# Fitting a minibinder to an OmpR/PhoB-type domain-containing protein

A surface that mixes greasy and acidic groups poses a chemical problem: a binder must cover the hydrocarbon without leaving polar atoms stripped of water and unpartnered. The site studied here, on an OmpR/PhoB-type domain-containing protein from the Rhizobium/Agrobacterium group, combined aromatic and aliphatic side chains, several carboxylates and an exposed strand edge.

Target sequence: MKKSITPAPVFLKFTGYMIQDFEMFESLDGVLLLGLYHLTKKERNELNTFLASLLRSDISDRLIGDLWNTSNAEFGAEGKGIRWLLNRTVELIEGDDGTDGYYLRRS

Starting binder, a 73-residue minibinder: MKFYKNPKNKTVEEYIKQMSGAIQNGLDIAEKNPKKKAEVVSIIKSFYRSLGIDLDDLKLEEKSIEELKKIFQ

Modelled complex:
């Protein structure tokens, strides 16, 4: 019986940058990018792998929410909102702005 | 989407120390990719604003990456 997801160490590191006053950023992209700036290229790859495993359709919103609630983040949302946030994180890691030298993929 | 905040906070100085490496890494990105400078500067300003510090009078957009790295080291 599946009861909880064990956070990867890189997930705990990344969520430590999810600061309480995030609404002062122009968008949630800014908060996510601040967290990604701290990670090395290897760590961003590890985070992406972990997030891909979470974002499968058979992982419930409740499990996603519970995972986030055990992380280092200073804000939260219902699991559906967290799933949205994690999907956006994957998009940013994979080079959604076309900057090839810092993120995983090339445009 | 509805967000809620957890009760744990740090001092302003603790947040600045925590984020100093990320800021330097962001400035490294802007140095290597000049088109990202505006984005990186905006993120730095937003982070400081979240701590109650307004950096608008410093005109960060007008400074070189070298100058910015020195300011935020």
């Amino acid at each position: 019986m599946k009861k909880s997801i064990t956070p990867a160490p890189v997930f705990l590191k990344f969520t430590g940058y999810m600061i309480q006053d995030f609404e002062m950023f122009e968008s949630l992209d800014g908060v996510l990018l601040l967290g990604l700036y701290h990670l090395t290229k290897k760590e961003r790859n590890e985070l992406n792998t972990f997030l891909a495993s979470l974002l499968r359709s058979d992982i419930s919103d409740r499990l996603i929410g519970d995972l986030w609630n055990t992380s280092n983040a200073e804000f939260g949302a219902e699991g559906k909102g967290i799933r949205w946030l994690l999907n956006r994180t994957v998009e940013l890691i994979e080079g959604d702005d076309g900057t090839d030298g810092y993120y995983l993929r090339r445009s | 989407m509805k967000f809620y905040k957890n009760p744990k906070n740090k001092t302003v100085e603790e947040y600045i120390k925590q984020m100093s490496g990320a800021i330097q890494n962001g400035l490294d990105i802007a140095e290597k990719n000049p088109k990202k400078k505006a984005e990186v500067v905006s993120i730095i300003k937003s982070f400081y604003r979240s701590l109650g510090i307004d950096l608008d009078d410093l005109k960060l957009e007008e400074k070189s990456i070298e100058e910015l790295k020195k300011i935020f080291q």

All structures and binding outcomes here were computed predictions, and none came from an assay.

In the starting model, the binder's short N-terminal strand paired with the target's strand at Gly76. Two binder helices lay across a neighboring surface that included the target's Ile19, Leu34 and Tyr37. Each candidate carried one or two substitutions in the binder and was compared with the reference, the best design up to that point.

## 1. Y15F and S46Q

The binder's Tyr15 lay against the target's Ile19 and Glu74 and hydrogen-bonded to Glu74, while its Ser46 rested on target Phe25. Together, Y15F and S46Q likely disfavored complex formation, and by a large margin.

The candidate had no reliably predicted placement, so its contacts could not be read. Phenylalanine lacks the hydroxyl that can serve a carboxylate, but the longer glutamine could also have been responsible.

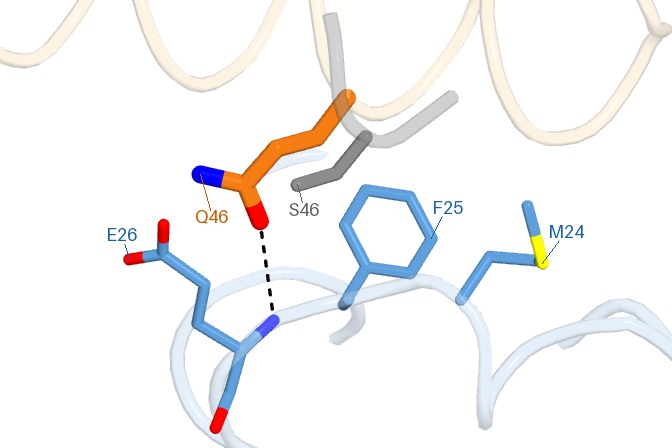
S46Q near target Met24, Phe25 and Glu26, with the old side chain in gray, the new one in orange and target residues in blue. Throughout, dashed lines are the polar contacts of just the one model drawn; the text goes by what most predictions agree on, which may be fewer bonds.

## 2. F3W and S42Y

Binder Phe3 sat among the target's Phe22, Leu28, Phe75 and Ala77, whereas Ser42 only grazed target Glu26. When F3W and S42Y were tried, predicted binding dropped.

Trp3 kept those neighbors and added Gly76, and Tyr42 reached the target's Glu26 and Tyr103. Elsewhere, contacts shifted both ways, with binder Met1 leaving target Trp84 and binder Phe47 leaving target Leu34. Either larger ring may have disturbed the surrounding fit.

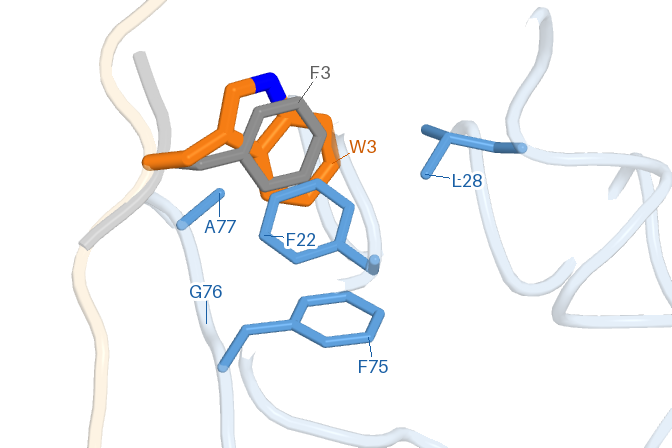
F3W among target Phe22, Leu28, Phe75, Gly76 and Ala77.

## 3. A22L and N33D

Ala22, in the binder's first helix, nestled against target Tyr37 and His38, and the loop residue Asn33 brushed target Thr99. The computed verdict on A22L with N33D was strongly destabilizing for binding.

No dependable arrangement of the complex emerged. Leucine may have been too large for a space that suited a methyl group, although the added negative charge was not tested separately.

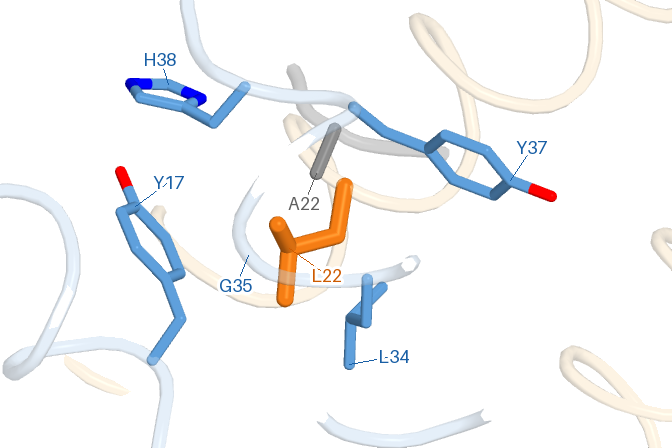
A22L, laid onto the earlier design's pose, near target Tyr17, Leu34, Tyr37 and His38.

## 4. N6Q

Asn6, just past the binder's strand, lay against target Glu74. It hydrogen-bonded through its backbone to the target's Gln20 and Glu74, and through its side chain to the backbone of Ala73. N6Q left predicted binding about as it was.

Gln6 lost the Ala73 bond but kept the rest, suggesting that the main chain did most of the work here.

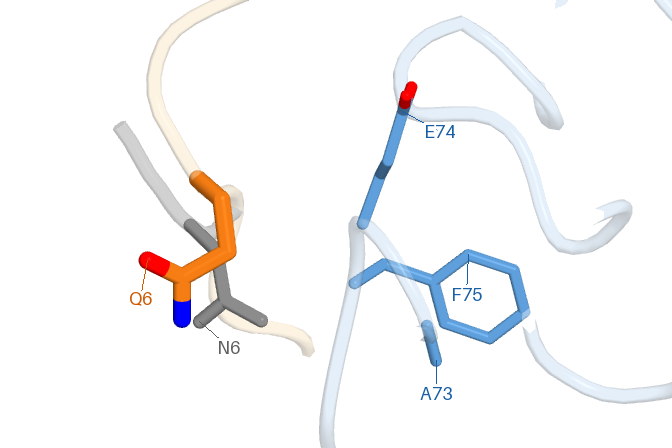
N6Q beside target Ala73, Glu74 and Phe75.

## 5. Y4G

On the binder's strand, Tyr4 covered target Gly76 and Ala77, hydrogen-bonded to Asn69 and paired its backbone with Gly76. The modelled affinity of the Y4G candidate came out behind the reference.

Gly4 retained only the backbone pairing. Losing the ring and its polar bond probably explained the decline, and glycine's flexibility may also have made the strand costlier to order.

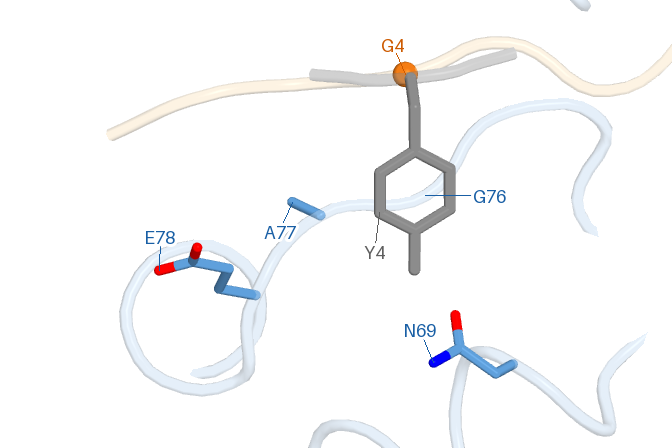
Y4G with target Asn69, Gly76, Ala77 and Glu78.

## 6. N9S

The binder's loop residue Asn9 made only glancing contact with target Glu74. N9S likely left complex formation unaffected.

Ser9 was just as peripheral, so one small polar group had replaced another where little seemed to be at stake.

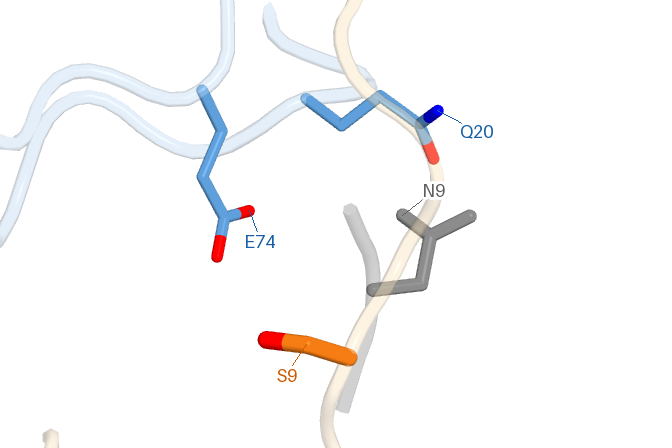
N9S near target Gln20 and Glu74.

## 7. S46D

Ser46, in the binder's second helix, leaned on target Phe25. With S46D, binding rose sharply in the model, and this candidate became the reference.

Asp46 kept the Phe25 contact and hydrogen-bonded to the backbone of target Glu26. Binder Arg49 and Lys5 also gained bonds to the target backbone, at Met24 and Gln20 respectively, while binder Asn6 lost its bond to Ala73. A carboxylate is a good acceptor for a backbone NH, and this anchoring apparently outweighed repulsion from the nearby Glu26 side chain.

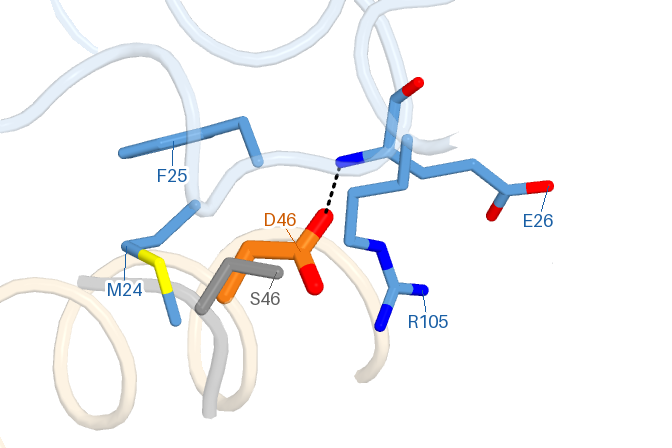
S46D with target Met24, Phe25, Glu26 and Arg105.

## 8. E39D

In the same binder helix, Glu39 lay against target Leu33. E39D was predicted to destabilize the complex.

Asp39 left Leu33 and only skimmed the target's Tyr102, Tyr103 and Leu104. Since the charge was unchanged, the missing methylene, and the reach it provided, probably mattered.

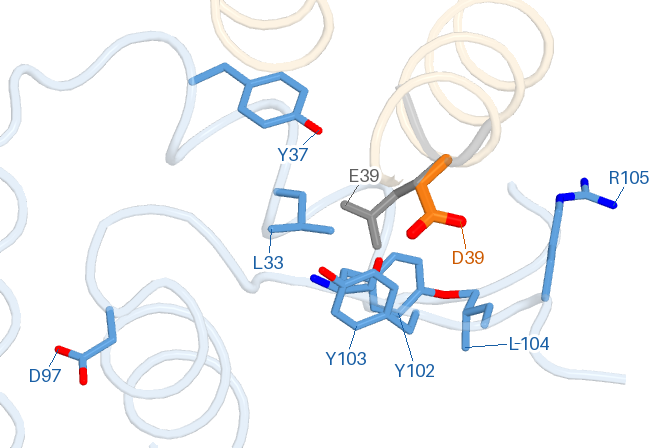
E39D near target Leu33, Tyr37, Tyr102, Tyr103 and Leu104.

## 9. P7S

Pro7, in the loop after the binder's strand, had only slight contact with target Gln20 and Glu74. P7S greatly weakened predicted binding.

Ser7 made no persistent contact. Binder Asn6 regained its bond to target Ala73, but Met1, Lys5 and Val40 each lost an interaction with the target. Proline's own contacts hardly explained so large an effect; its ring may have held the loop in a shape that positioned the strand.

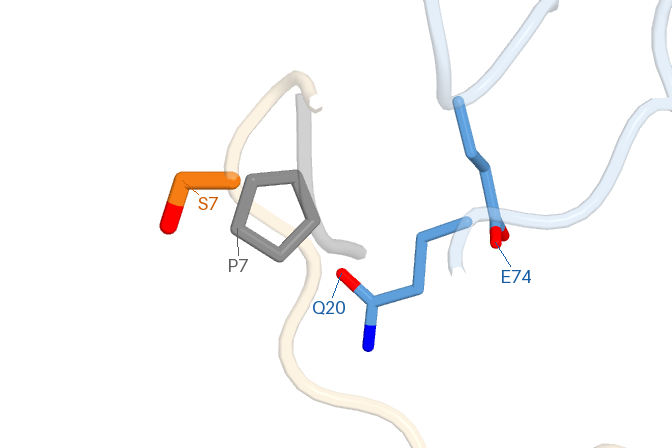
P7S near target Gln20 and Glu74.

## 10. F3V

In the reference, binder Phe3 touched the target's Phe22, Leu28, Phe75, Ala77 and Tyr102. The computed affinity of the F3V candidate fell short of the reference.

Val3 reached only Phe22. Valine generally suits a strand, but it seemed too short for this hydrophobic recess.

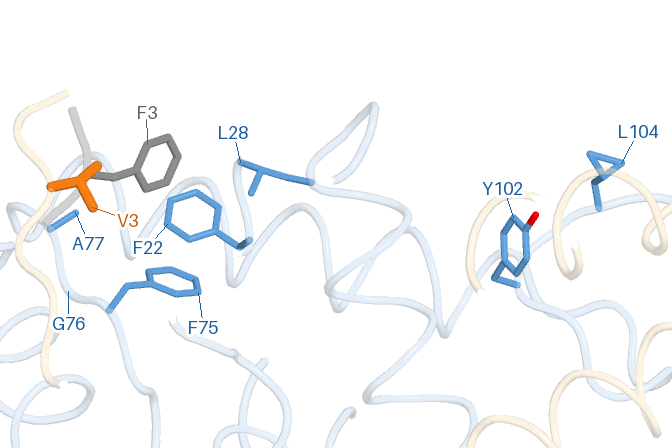
F3V amid target Phe22, Leu28, Phe75, Ala77 and Tyr102.

## 11. F3L and D46S

Binder Phe3 occupied that recess, and Asp46 touched target Phe25 and bonded to the Glu26 backbone. F3L with D46S likely worked heavily against complex formation.

Leu3 reached only target Phe22 and Leu28. Ser46 kept Phe25 but lost the Glu26 bond, and the bonds from binder Lys5 and Arg49 to the target backbone disappeared. Undoing S46D could by itself have explained a large drop, leaving leucine's share uncertain.

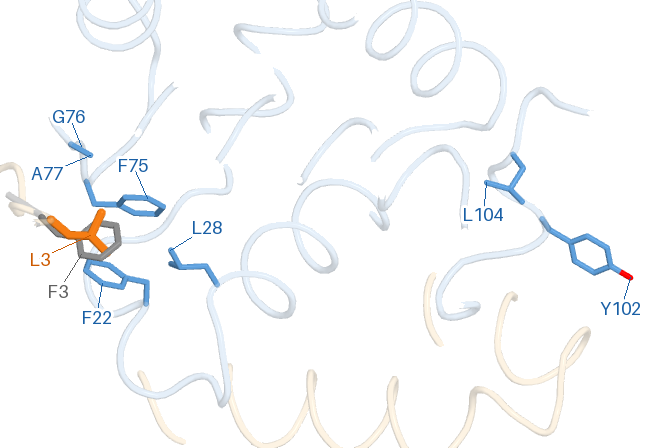
F3L amid target Phe22, Leu28, Phe75, Ala77 and Tyr102.

## 12. K2M and S50G

Binder Lys2 skirted the target's Gly76, Ala77 and Glu78, while Ser50 sat against target Asp21 and Met24. When K2M and S50G were tried, modelled binding fell.

Met2 remained marginal, Gly50 made only faint contact, and binder Lys5 lost its salt bridge to target Asp21. Glycine offers little surface and tends to loosen helices, but removing a positive charge near an acidic target may also have contributed.

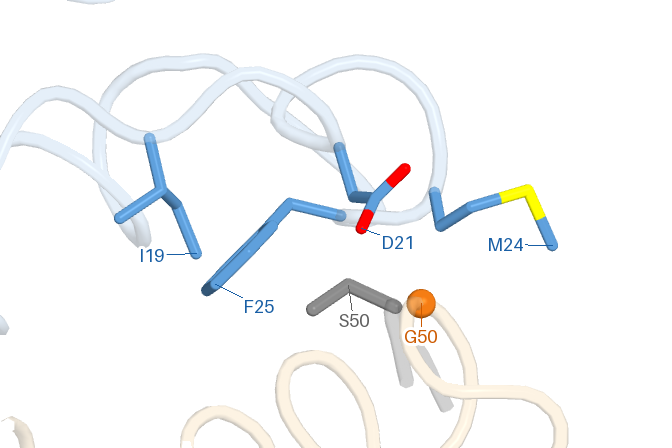
S50G near target Ile19, Asp21, Met24 and Phe25.

## 13. K2F and I43K

Binder Lys2 lay at the fringe near target Glu78, whereas Ile43 fitted against the target's Gly30, Leu33, Leu34 and Tyr37. The predicted verdict on K2F with I43K was severely destabilizing for binding.

The complex could not be modelled with confidence. Burying a charged amine in a nonpolar patch was the more plausible cause, though K2F could not be excluded.

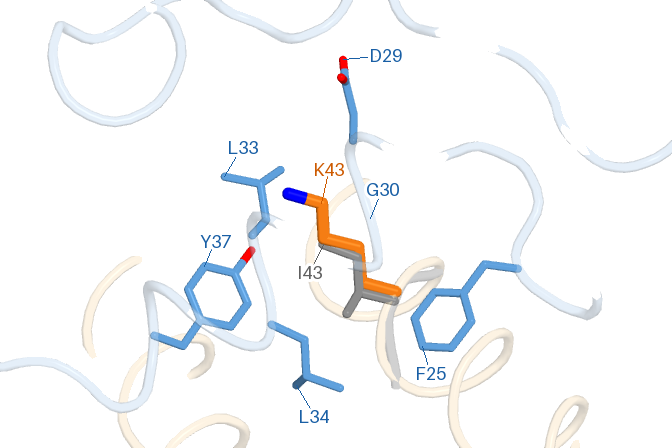
I43K, laid onto the earlier design's pose, near target Gly30, Leu33, Leu34 and Tyr37.

## 14. M1R and Y15I

Binder Met1 contacted the target's Ala77, Gly81, Trp84 and Tyr102, and Tyr15 lay on target Ile19 while bonding to Glu74. M1R with Y15I weakened predicted binding considerably.

Arg1 kept only Gly81, and Ile15 merely brushed target Gln20 and Asp21. New contacts elsewhere, including a salt bridge from binder Lys36 to target Asp96, evidently did not compensate. Either the lost nonpolar cover or the lost partner for Glu74 could have been costly.

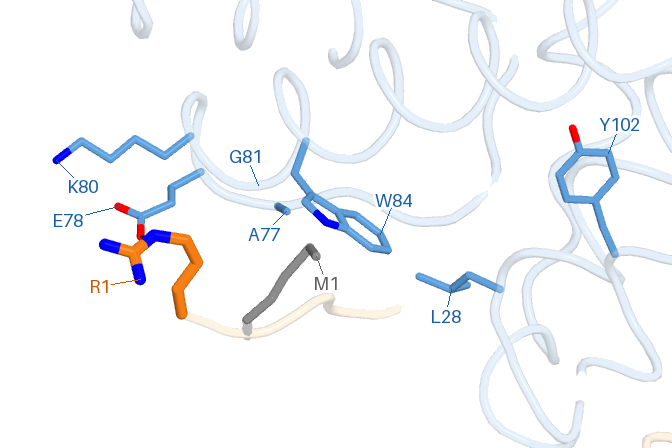
M1R near target Ala77, Gly81, Trp84 and Tyr102.

## 15. I43L

Binder Ile43 met the target's Gly30, Leu33, Leu34 and Tyr37. The expected affinity of the I43L candidate came out far behind the reference.

Leu43 kept Gly30 and Tyr37 but lost both target leucines. Binder Glu39 also left target Leu33 and hydrogen-bonded to Tyr37 instead. Leucine and isoleucine are isomers, so the position of the branch appeared to matter, beyond hydrophobicity alone.

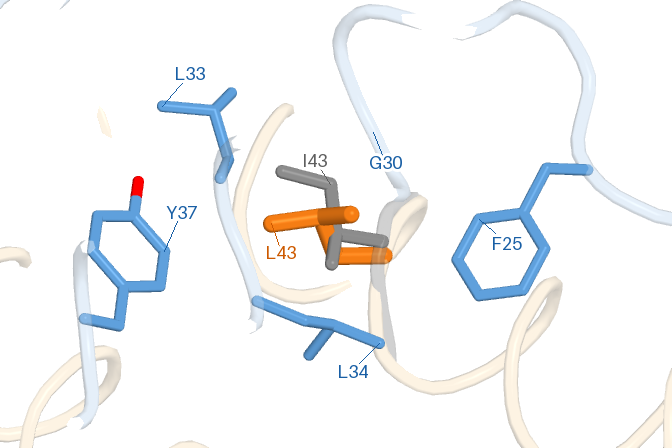
I43L against target Gly30, Leu33, Leu34 and Tyr37.

## 16. Y4H and K5L

Binder Tyr4 covered target Gly76 and Ala77 and bonded to Asn69. Lys5 touched target Gln20, bonded to its backbone and formed salt bridges with Asp21 and Glu23. Y4H with K5L likely made little difference to complex formation.

His4 reproduced tyrosine's contacts, as a polar ring might be expected to, while Leu5 kept only the packing against Gln20. The salt bridges may have been worth little because water competed for those charges.

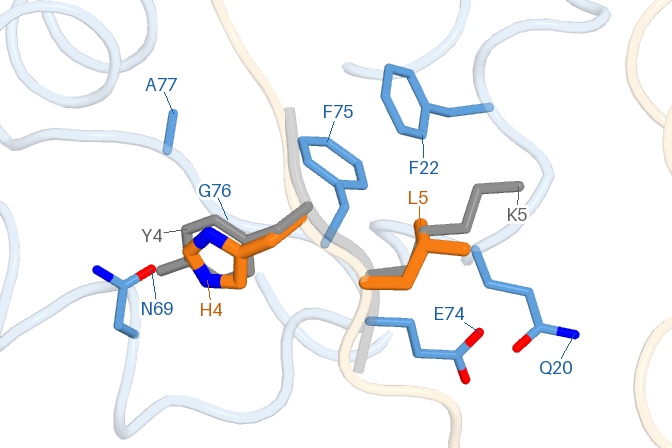
Y4H and K5L with target Gln20, Asn69, Gly76 and Ala77.

## 17. Y15R and M19Y

In the binder's first helix, Tyr15 touched target Ile19 and bonded to Glu74, and Met19 lay against target Tyr17 and Leu34. With Y15R and M19Y, binding rose in the model, and both joined S46D in the new reference.

Arg15 stayed on Ile19, hydrogen-bonded to target Gln20 and formed a salt bridge with Glu74, while binder Lys10 lost its own bridge to that residue. Tyr19 kept methionine's neighbors and added target Ile19 and a bond to the Tyr17 backbone. Binder Lys2 also gained backbone pairing with target Glu78. Both new side chains combined packing with polar bonding, which plausibly suited this mixed surface, but neither was tested alone.

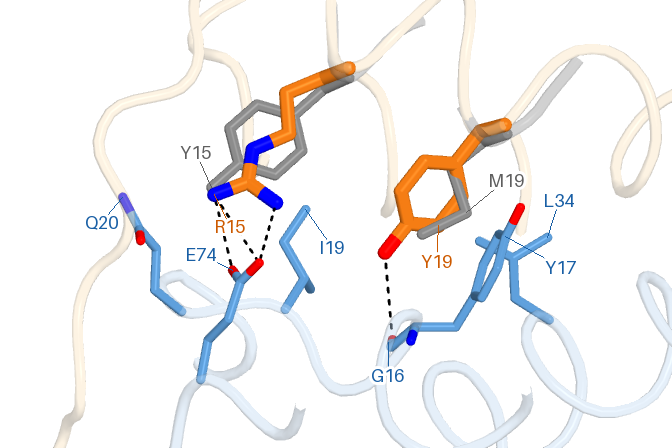
M19Y and Y15R with target Tyr17, Ile19, Gln20, Leu34 and Glu74.

## 18. F3Y and K5L

Binder Phe3 filled the recess around target Phe22, Leu28 and Phe75, and Lys5 engaged target Gln20, Asp21 and Glu23. The computed verdict on F3Y with K5L was roughly neutral for binding, and the reference stood.

Tyr3 kept Phe22 but gave up the rest of the recess, touching and hydrogen-bonding to target Glu23 instead. Leu5 lay against Gln20 and Phase75's ring region, and binder Lys2 lost its pairing with Glu78. The new interactions may have offset the lost ones.

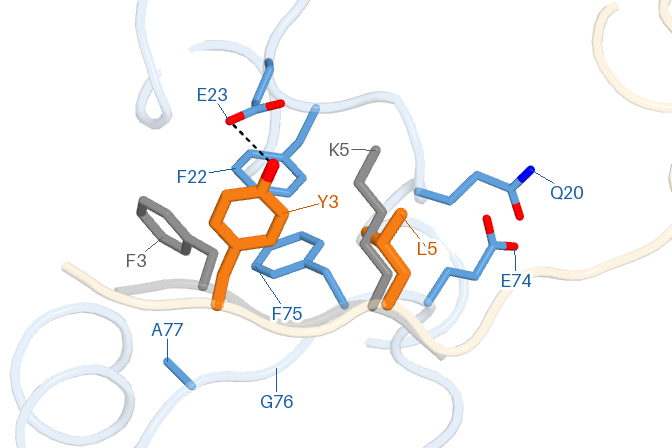
F3Y and K5L with target Gln20, Phe22, Glu23 and Phe75.

## What the predictions favored at this site

The best design was candidate 17, carrying Y15R, M19Y and S46D. It was predicted to bind far better than the start, with a confidently modelled interface.

Final binder: MKFYKNPKNKTVEERIKQYSGAIQNGLDIAEKNPKKKAEVVSIIKDFYRSLGIDLDDLKLEEKSIEELKKIFQ

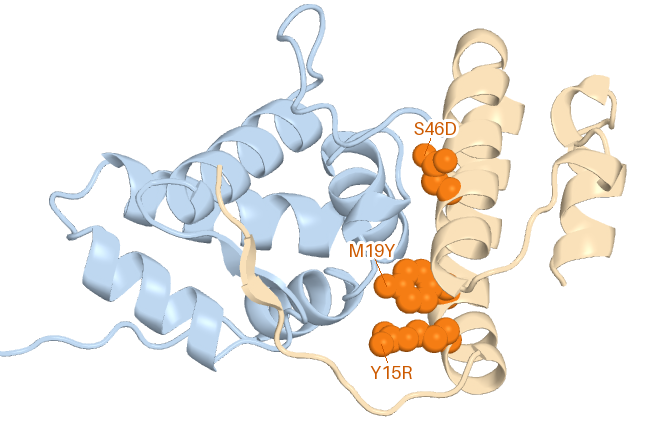
The whole final complex, with the target in pale blue, the binder in pale orange and the side chains that differ from the start as orange spheres.

On the binder's helices, the predictions favored isoleucine at 43 against target Leu33 and Leu34, and aspartate at 46 bonded to the target's Glu26 backbone. They favored arginine at 15 together with tyrosine at 19, serving the target's Glu74, Gln20 and Tyr17. Glutamate did better than aspartate at 39.

Along the binder's strand, they favored an aromatic ring at 3, with phenylalanine in the recess at target Phe22 and Phe75, and a hydrogen-bonding ring at 4 for target Asn69. Proline at 7 appeared important despite its slight contact. Positions 5, 6 and 9 tolerated the substitutions tried.

The changes to avoid, by these predictions, were leucine at 43, serine at 7 or 46, valine at 3 and glycine at 4. Paired substitutions gave less certain warnings against charge at 1 or 43, bulk at 22, glycine at 50 and a purely nonpolar side chain at 15.